A lone tryptophan, set in a helix with arginines nearby, marks the site studied here on a MobA-like NTP transferase domain-containing protein from Planctomycetota.

The target sequence is: MRSDLPKVLHQAAGRPLVRWVVDAARQAGARPIVLVVGYGRDQVKEALAGEEDLRFVTQEEQLGTGHAVGQAESLVRESGAEDVFVLCGDGPLVRPETLERLARRRRETGAACALATATLDDPSGYGRTLRDEGGRFLGFVEEKNATPQQLAIREVNPSYYCFEVGPLFAALGKVERDAVSGEFYLTDVPPLLAKQGCRVEVVEGIEPEEALSVNTPQQLAQAEQALLRRVEGPAGR

The binder is a nanobody (VHH) that starts as: EVQLVESGGGLVQAGGSLRLSCVASGITFSISGMAWYRQPPGNERDWVATILDDVTFYADSVKGRFTVSRDNAKNTLYLQMNSLEPEDTATYYCWDLYREIWGQGTLVTVSS

Predicted structure:
Amino acid sequence: MRSDLPKVLHQAAGRPLVRWVVDAARQAGARPIVLVVGYGRDQVKEALAGEEDLRFVTQEEQLGTGHAVGQAESLVRESGAEDVFVLCGDGPLVRPETLERLARRRRETGAACALATATLDDPSGYGRTLRDEGGRFLGFVEEKNATPQQLAIREVNPSYYCFEVGPLFAALGKVERDAVSGEFYLTDVPPLLAKQGCRVEVVEGIEPEEALSVNTPQQLAQAEQALLRRVEGPAGR
Amino acid sequence: EVQLVESGGGLVQAGGSLRLSCVASGITFSISGMAWYRQPPGNERDWVATILDDVTFYADSVKGRFTVSRDNAKNTLYLQMNSLEPEDTATYYCWDLYREIWGQGTLVTVSS
């Protein structure tokens, strides 16, 4: 992206990226929807003004995704919600059906976390899903921290999560700064929950197109074409 | 229960105009995506136009002639159809994009 605009306000199919994410969350039944904003907070608030189900919190320091989610704790707890979806604003192709599958899987199994994975031909730019030789989920590794062997992993984390509220925020308080980046990563939460004896569920097989995260003009164009197909709805018959 | 009811169809001469309405009950329009489709006699339903918030999308065959709009206070979706052609003859349906429900349809006949 080559603009002073926050990335999530760049437009695809005439709408800001974050608007598509908010709509998917809303359609999946999320209320309220909390936006954690840093750079360009006023621009994001202005773009989404007038919507009663939205709340905004500021992340004043760029201390990573875990820190960002932690900024929302008070609002989430005050809402009385037992579940929380956690999504990135730059993934405009997330489907409400995927979010509903995550919530359903969590409720049916009693899991503290349900998360989605997708298998991509080119996983560049995504966190990699780690599994043992038997296929058991071990966690994620951020691309910045991945070994050459881990970079070859095609199963990625598109950052679609449904957490139980209490366990999420308790675990966030225990996440340590990454030794390389100095950041607190949300991706450290699911394995931490598992170590504490909580159940973590993986919903595999998210379509590659749905997992697209927009970071380049090329990815924006790809997202736009996919979104244009969605606005047409079903063909007649 | 959510229901969609179309109205405003009728017979019109080529070159004429019609305005279709779709009244929705049981939903909040301010956050819904809505669309118009049409089914020509003996054919499948074809997409015509979609409105999401203030952003509109149109099939190539109707661009410049049709305008989709809405009035959230009345829970009403509109389709303004100008410069009508006989090929526009069809039953027109509104559709709730997110709830995936159809209206009953309103017939538009454009005579030569």

All structures and binding outcomes here come from computation, not from measurement. Residues are numbered sequentially along each chain, not by an antibody scheme. Each trial mutates the best design so far, called the reference.

Problem 1. How does the starting design respond to T50D and L52F, both in its CDR2 loop?

Solution. The variant scores below the reference. It adds a negative charge and an aromatic ring, but neither design can be placed reliably on the target, so contacts cannot explain the result.

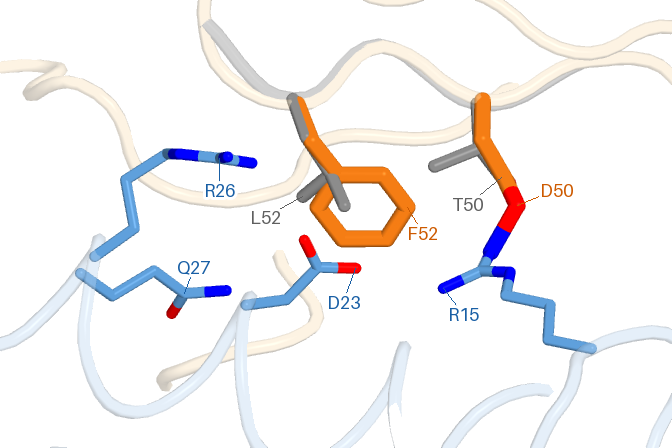
Binder mutations T50D and L52F are overlaid near target R15, D23, R26 and Q27, with old side chains gray, new ones orange and target residues blue. In every panel, a dashed line is a polar contact in that particular model; only those that persist from model to model count as bonds in the text.

Problem 2. What happens with D53L in CDR2 and Y98F in CDR3?

Solution. This pair is inferior by the score. The binder gives up a carboxylate and a hydroxyl, and its placement stays uncertain, leaving the role of each change unclear.

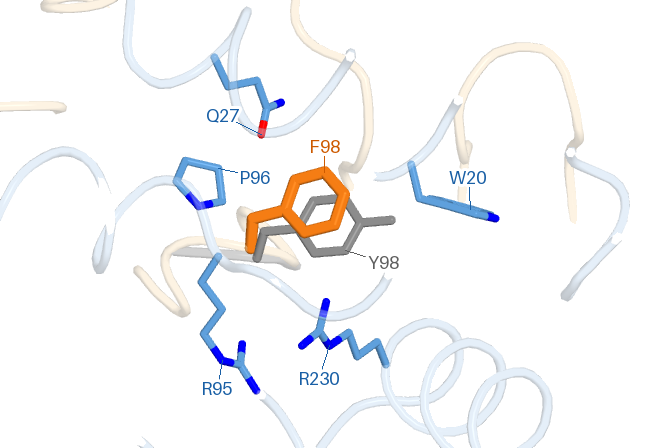
Y98F is shown with target W20, Q27, R95, P96 and R230.

Problem 3. How does Y98F fare alongside T50H in CDR2?

Solution. By the model, the variant is less likely to bind. Histidine puts a larger polar ring in place of threonine, but there is no trustworthy complex in which to judge its fit.

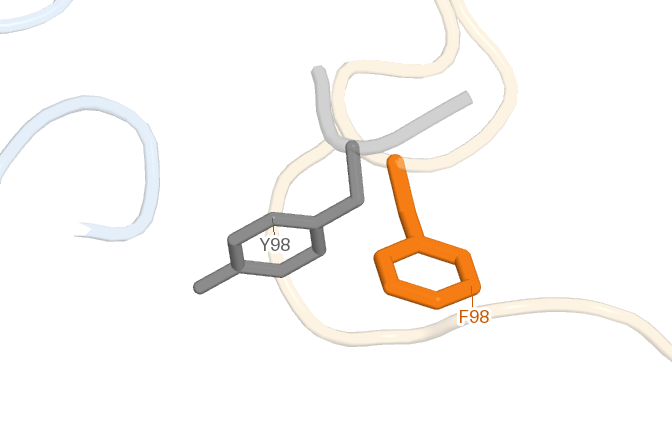
Y98F is shown, with no target residue near enough to draw.

Problem 4. What does Y98F do alone?

Solution. It scores below the reference. Removing the hydroxyl is therefore unfavorable in the starting design, although the uncertain pose identifies no partner for it.

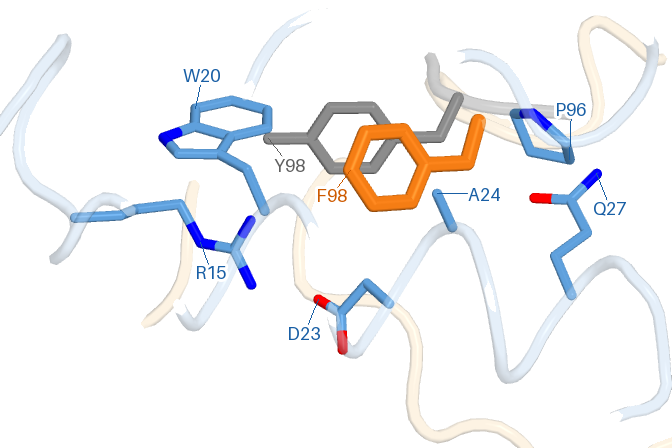
Y98F appears among target R15, W20, D23, A24, Q27 and P96.

Problem 5. What is the effect of F57L in CDR2?

Solution. The mutant is inferior by the score, and the starting design remains the reference. Leucine is hydrophobic but smaller than phenylalanine; with no settled pose, any loss of packing is conjecture.

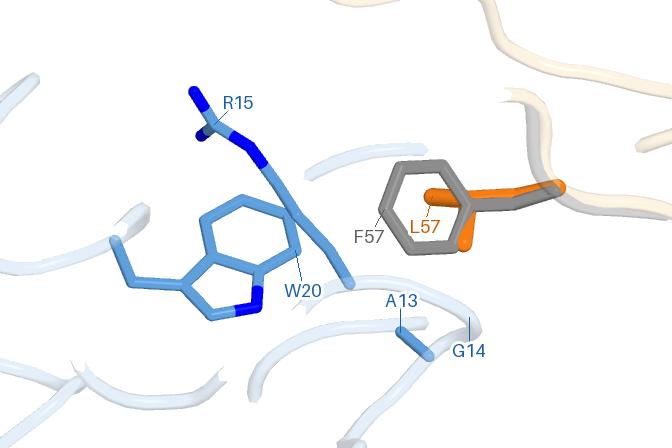
F57L is drawn beside target A13, G14, R15 and W20.

Problem 6. What is the effect of L97F in CDR3?

Solution. The mutant is superior by the score, and L97F is carried forward. The binder now has a credible pose, with F97 resting against R230 and V231 in a helix near the target's C terminus. The broad ring plausibly suits the valine and the hydrocarbon stem of the arginine.

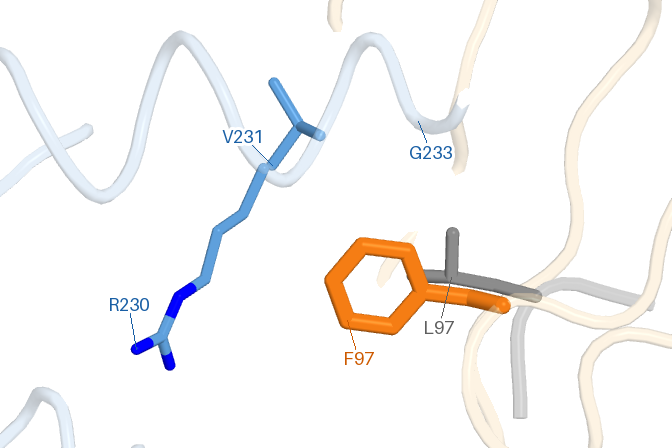
L97F is drawn beside target R230, V231 and G233.

Problem 7. How do the adjacent CDR3 mutations F97I and Y98L compare with this reference?

Solution. They score below it and are dropped. In the reference, binder F97 touches target R230 and V231, while binder Y98 hydrogen-bonds to target D23 and lies against D23, Q27 and P96. With both rings replaced, the pose becomes uncertain. Either mutation could be responsible.

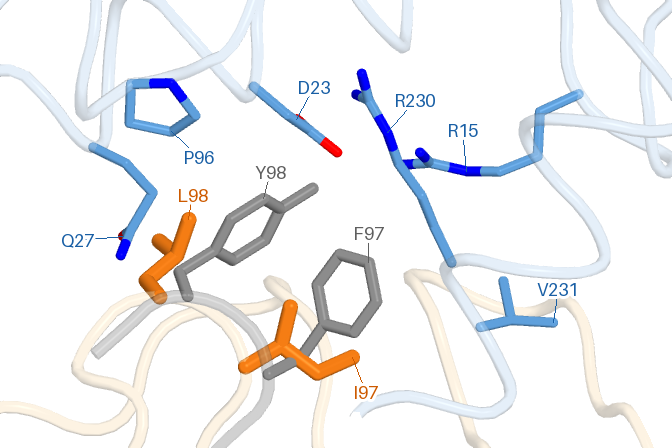
F97I and Y98L are overlaid near target R15, D23, Q27, P96, R230 and V231.

Problem 8. What follows from F57K in CDR2?

Solution. The design is far less likely to bind, by the model. Binder F57 covers a nonpolar patch formed by target A13, L228 and V231, whereas the lysine variant has no dependable placement. Burying a charge against those residues is probably costly.

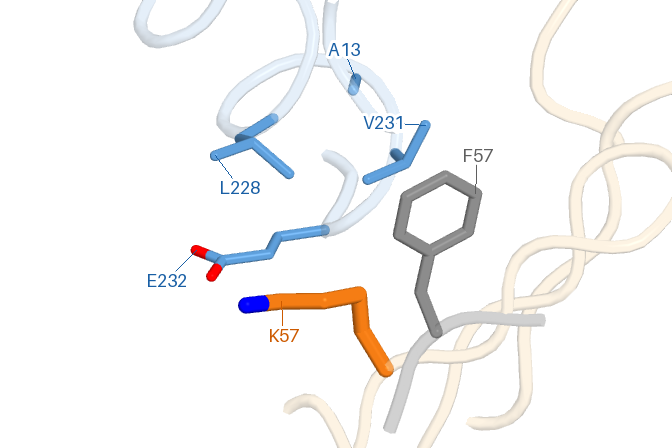
F57K is shown with target A13, L228, V231 and E232.

Problem 9. How does F57L fare now that the binder carries F97?

Solution. It scores far below the reference. The ring's packing against target A13, L228 and V231 gives way to an unresolved pose. Leucine has now lost in two backgrounds, suggesting that this patch needs aromatic size or shape as well as hydrophobicity.

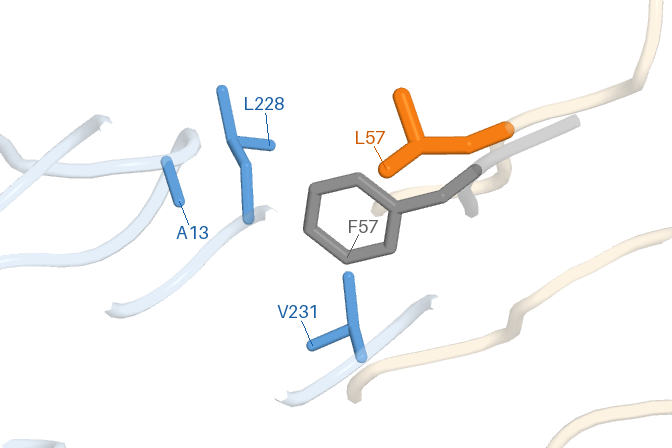
F57L appears next to target A13, L228 and V231.

Problem 10. What comes of combining T50N in CDR2 with Y98L in CDR3?

Solution. The combination is far inferior by the score. Binder T50 both touches target V231 and hydrogen-bonds to its backbone, and binder Y98 bonds to target D23. The variant cannot be positioned with confidence. Asparagine may not reproduce threonine's compact geometry, but this trial cannot separate the two mutations.

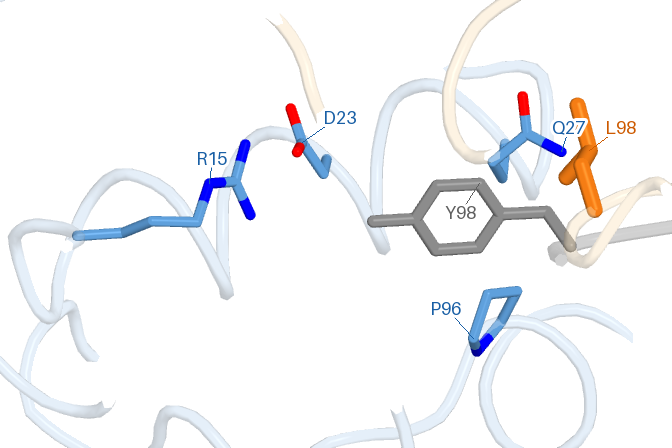
Y98L is overlaid near target R15, D23, Q27 and P96.

Problem 11. Where do D53E in CDR2 and Y98W in CDR3 leave the design?

Solution. It scores about level with the reference, which is retained. Binder D53 forms a salt bridge with target R15 while lying near the like-charged D23. E53 loses that bridge and sits near both target D23 and E51, but binder D54 takes up a bridge to R15. Binder W98 loses the hydrogen bond to target D23, keeps the packing on D23, Q27 and P96, and adds A24. These gains and losses may cancel.

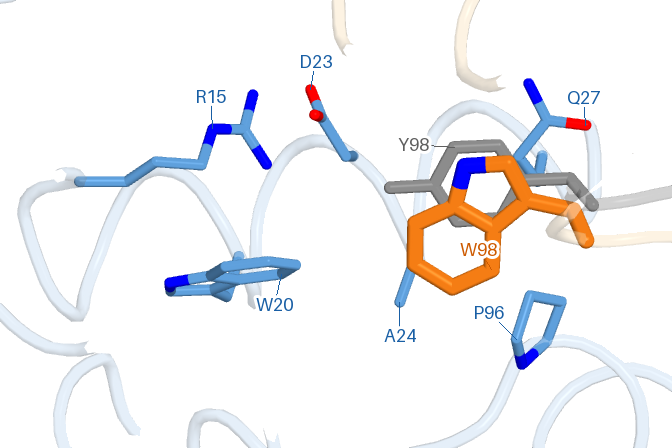
Y98W is shown among target R15, W20, D23, A24, Q27 and P96.

Problem 12. What does the charge reversal E100K in the binder's CDR3 do?

Solution. It scores far above the reference and is carried forward. The original glutamate has no consistent partner, and the lysine only grazes the target's own E100. Elsewhere, binder W47 gains contact with target V231, binder F97 moves from target R230 and V231 to G233, binder W95 leaves G233, and binder D53 approaches the like-charged target E51. A better charge match with target E100 may help, though so faint a contact hardly explains so large a gain.

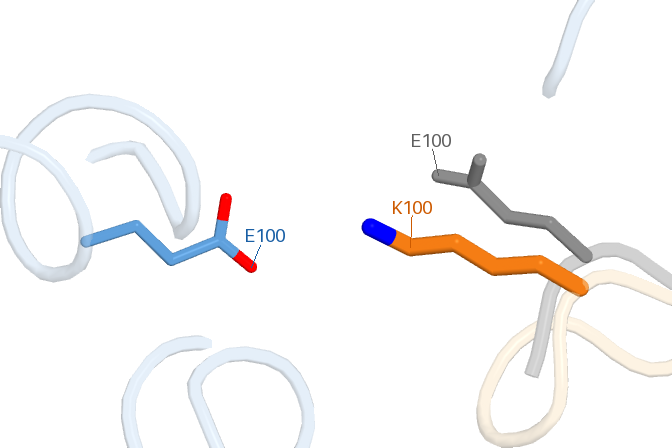
Binder mutation E100K is overlaid beside target E100.

Problem 13. How does the design respond to D53Q in CDR2?

Solution. By the model, it becomes far less likely to bind. In this reference, binder D53 makes salt bridges with target R15 and R19 and also packs against R19. Neutral glutamine cannot form such bridges, and no reliable pose remains. Attraction to the arginines seems to outweigh repulsion from nearby target E51.

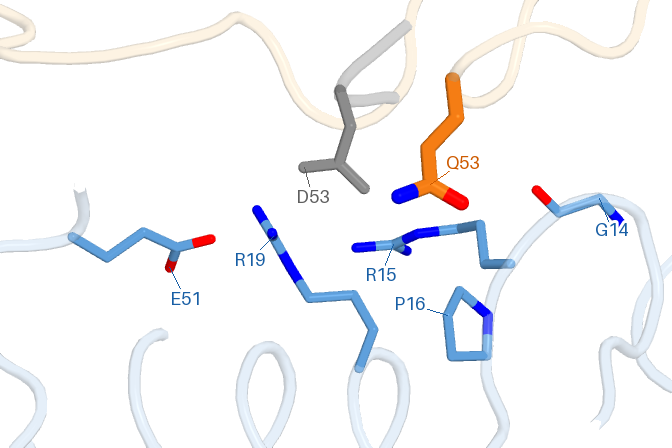
D53Q is drawn with target G14, R15, P16, R19 and E51.

Problem 14. What happens with V55E, also in CDR2?

Solution. The variant is far inferior by the score. Binder V55 nestles against the target loop at G14 and R15, while the glutamate version has no clear placement. An acid near an arginine might look attractive, but this spot probably calls for compact, nonpolar packing.

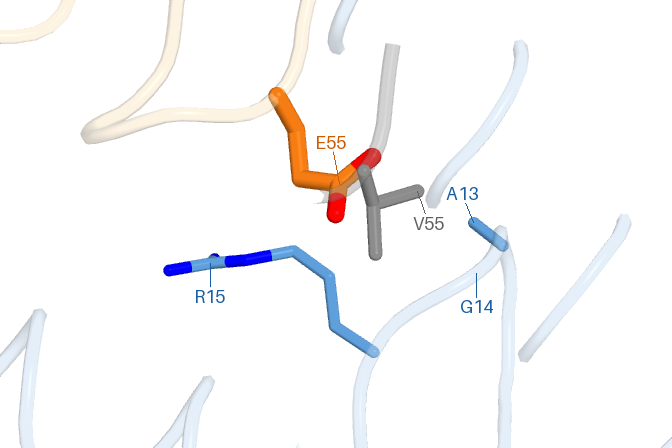
V55E appears beside target A13, G14 and R15.

Problem 15. What is the result of D53E in CDR2 with F97N in CDR3?

Solution. The pair scores far below the reference. Binder D53 bridges to target R15 and R19, and binder F97 lies on target G233; after mutation the pose is uncertain. Since D53E is tolerated in trial 11, suspicion falls on trading the ring for a small amide, but the different background and partner mutation leave this unproven.

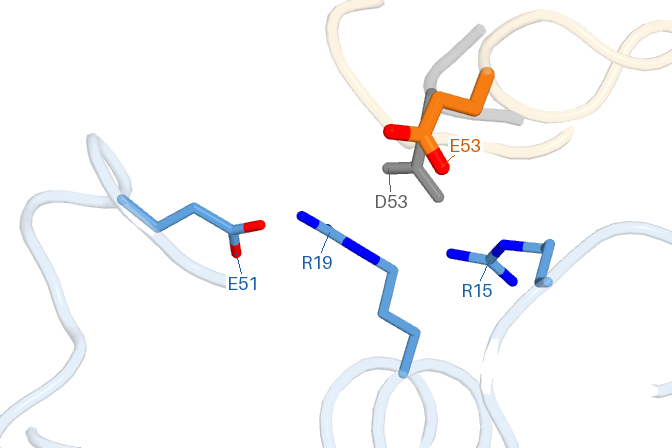
D53E is shown with target R15, R19 and E51.

Problem 16. What is the result of F57Y in CDR2 with Y98L in CDR3?

Solution. The pair scores above the reference, and both mutations are carried forward. Binder Y57 keeps the ring's contacts with target A13, L228 and V231 and adds a hydrogen bond to the A13 backbone. Binder L98 lies against target R26 and Q27, as Y98 does in the outgoing reference, and binder K100 gains a salt bridge with target E100. The new polar interactions are a plausible cause, but neither mutation can be credited alone.

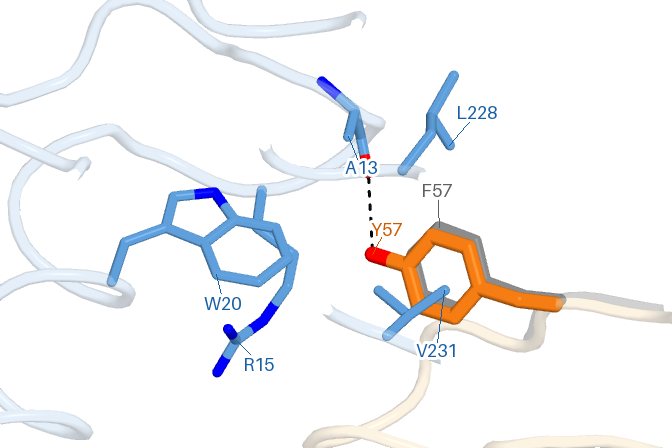
F57Y is drawn among target A13, R15, W20, L228 and V231.

Problem 17. How does L98K in CDR3 compare with the updated reference?

Solution. It is far less likely to bind, by the model, so leucine stays. Binder L98 touches target R26 and Q27, whereas K98 finds no lasting contact, perhaps because R26 repels it. A new salt bridge between binder K100 and target E97 does not make up the difference.

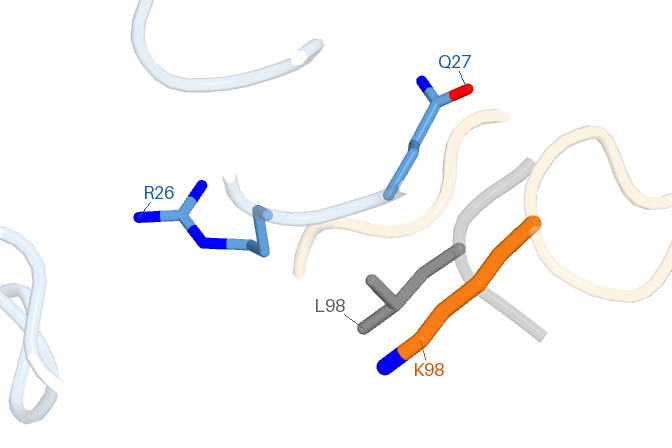
L98K appears beside target R26 and Q27.

The best design overall is that of trial 16, which carries F57Y, L97F, Y98L and E100K. It scores far above the start, and its interface is predicted with confidence.

Its sequence is: EVQLVESGGGLVQAGGSLRLSCVASGITFSISGMAWYRQPPGNERDWVATILDDVTYYADSVKGRFTVSRDNAKNTLYLQMNSLEPEDTATYYCWDFLRKIWGQGTLVTVSS

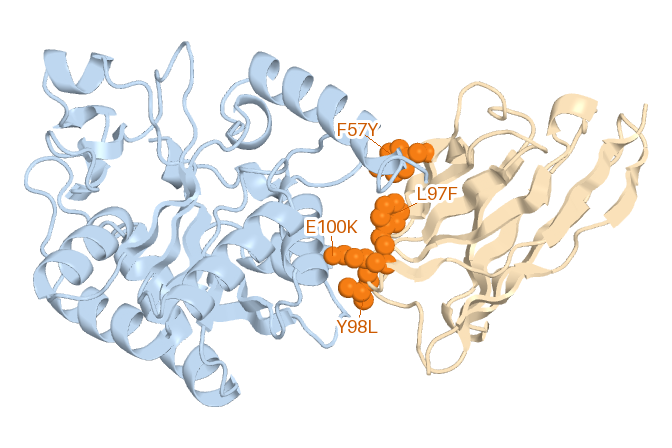
The whole final complex is shown with the target pale blue, the binder pale orange and the side chains that differ from the start as orange spheres.

Against this target, the predictions favor an aromatic ring at binder position 57, covering target A13, L228 and V231, with tyrosine also able to bond to the A13 backbone. They favor aspartate at binder 53, facing target R15 and R19, and lysine at binder 100, facing target E100. Phenylalanine is preferred at binder 97, near target G233, and valine at 55, against target R15. Binder 98, beside target Q27, can hold tyrosine, leucine or tryptophan depending on the accompanying mutations, although phenylalanine scores below tyrosine in the starting design.

Binder T50 is worth keeping for its modelled bond to the target V231 backbone, though it is only ever mutated in pairs. The binder's framework also takes part, untested by mutation: Y37 bonds to the backbone of target E232, W47 rests on target V231 and E232, and W102 meets target R237.

The predictions disfavor removing the ring at binder 57 or 97, neutralizing 53, placing glutamate at 55, and placing lysine at 57 or 98. Charge appears to help where it meets an opposite charge without displacing a nonpolar contact.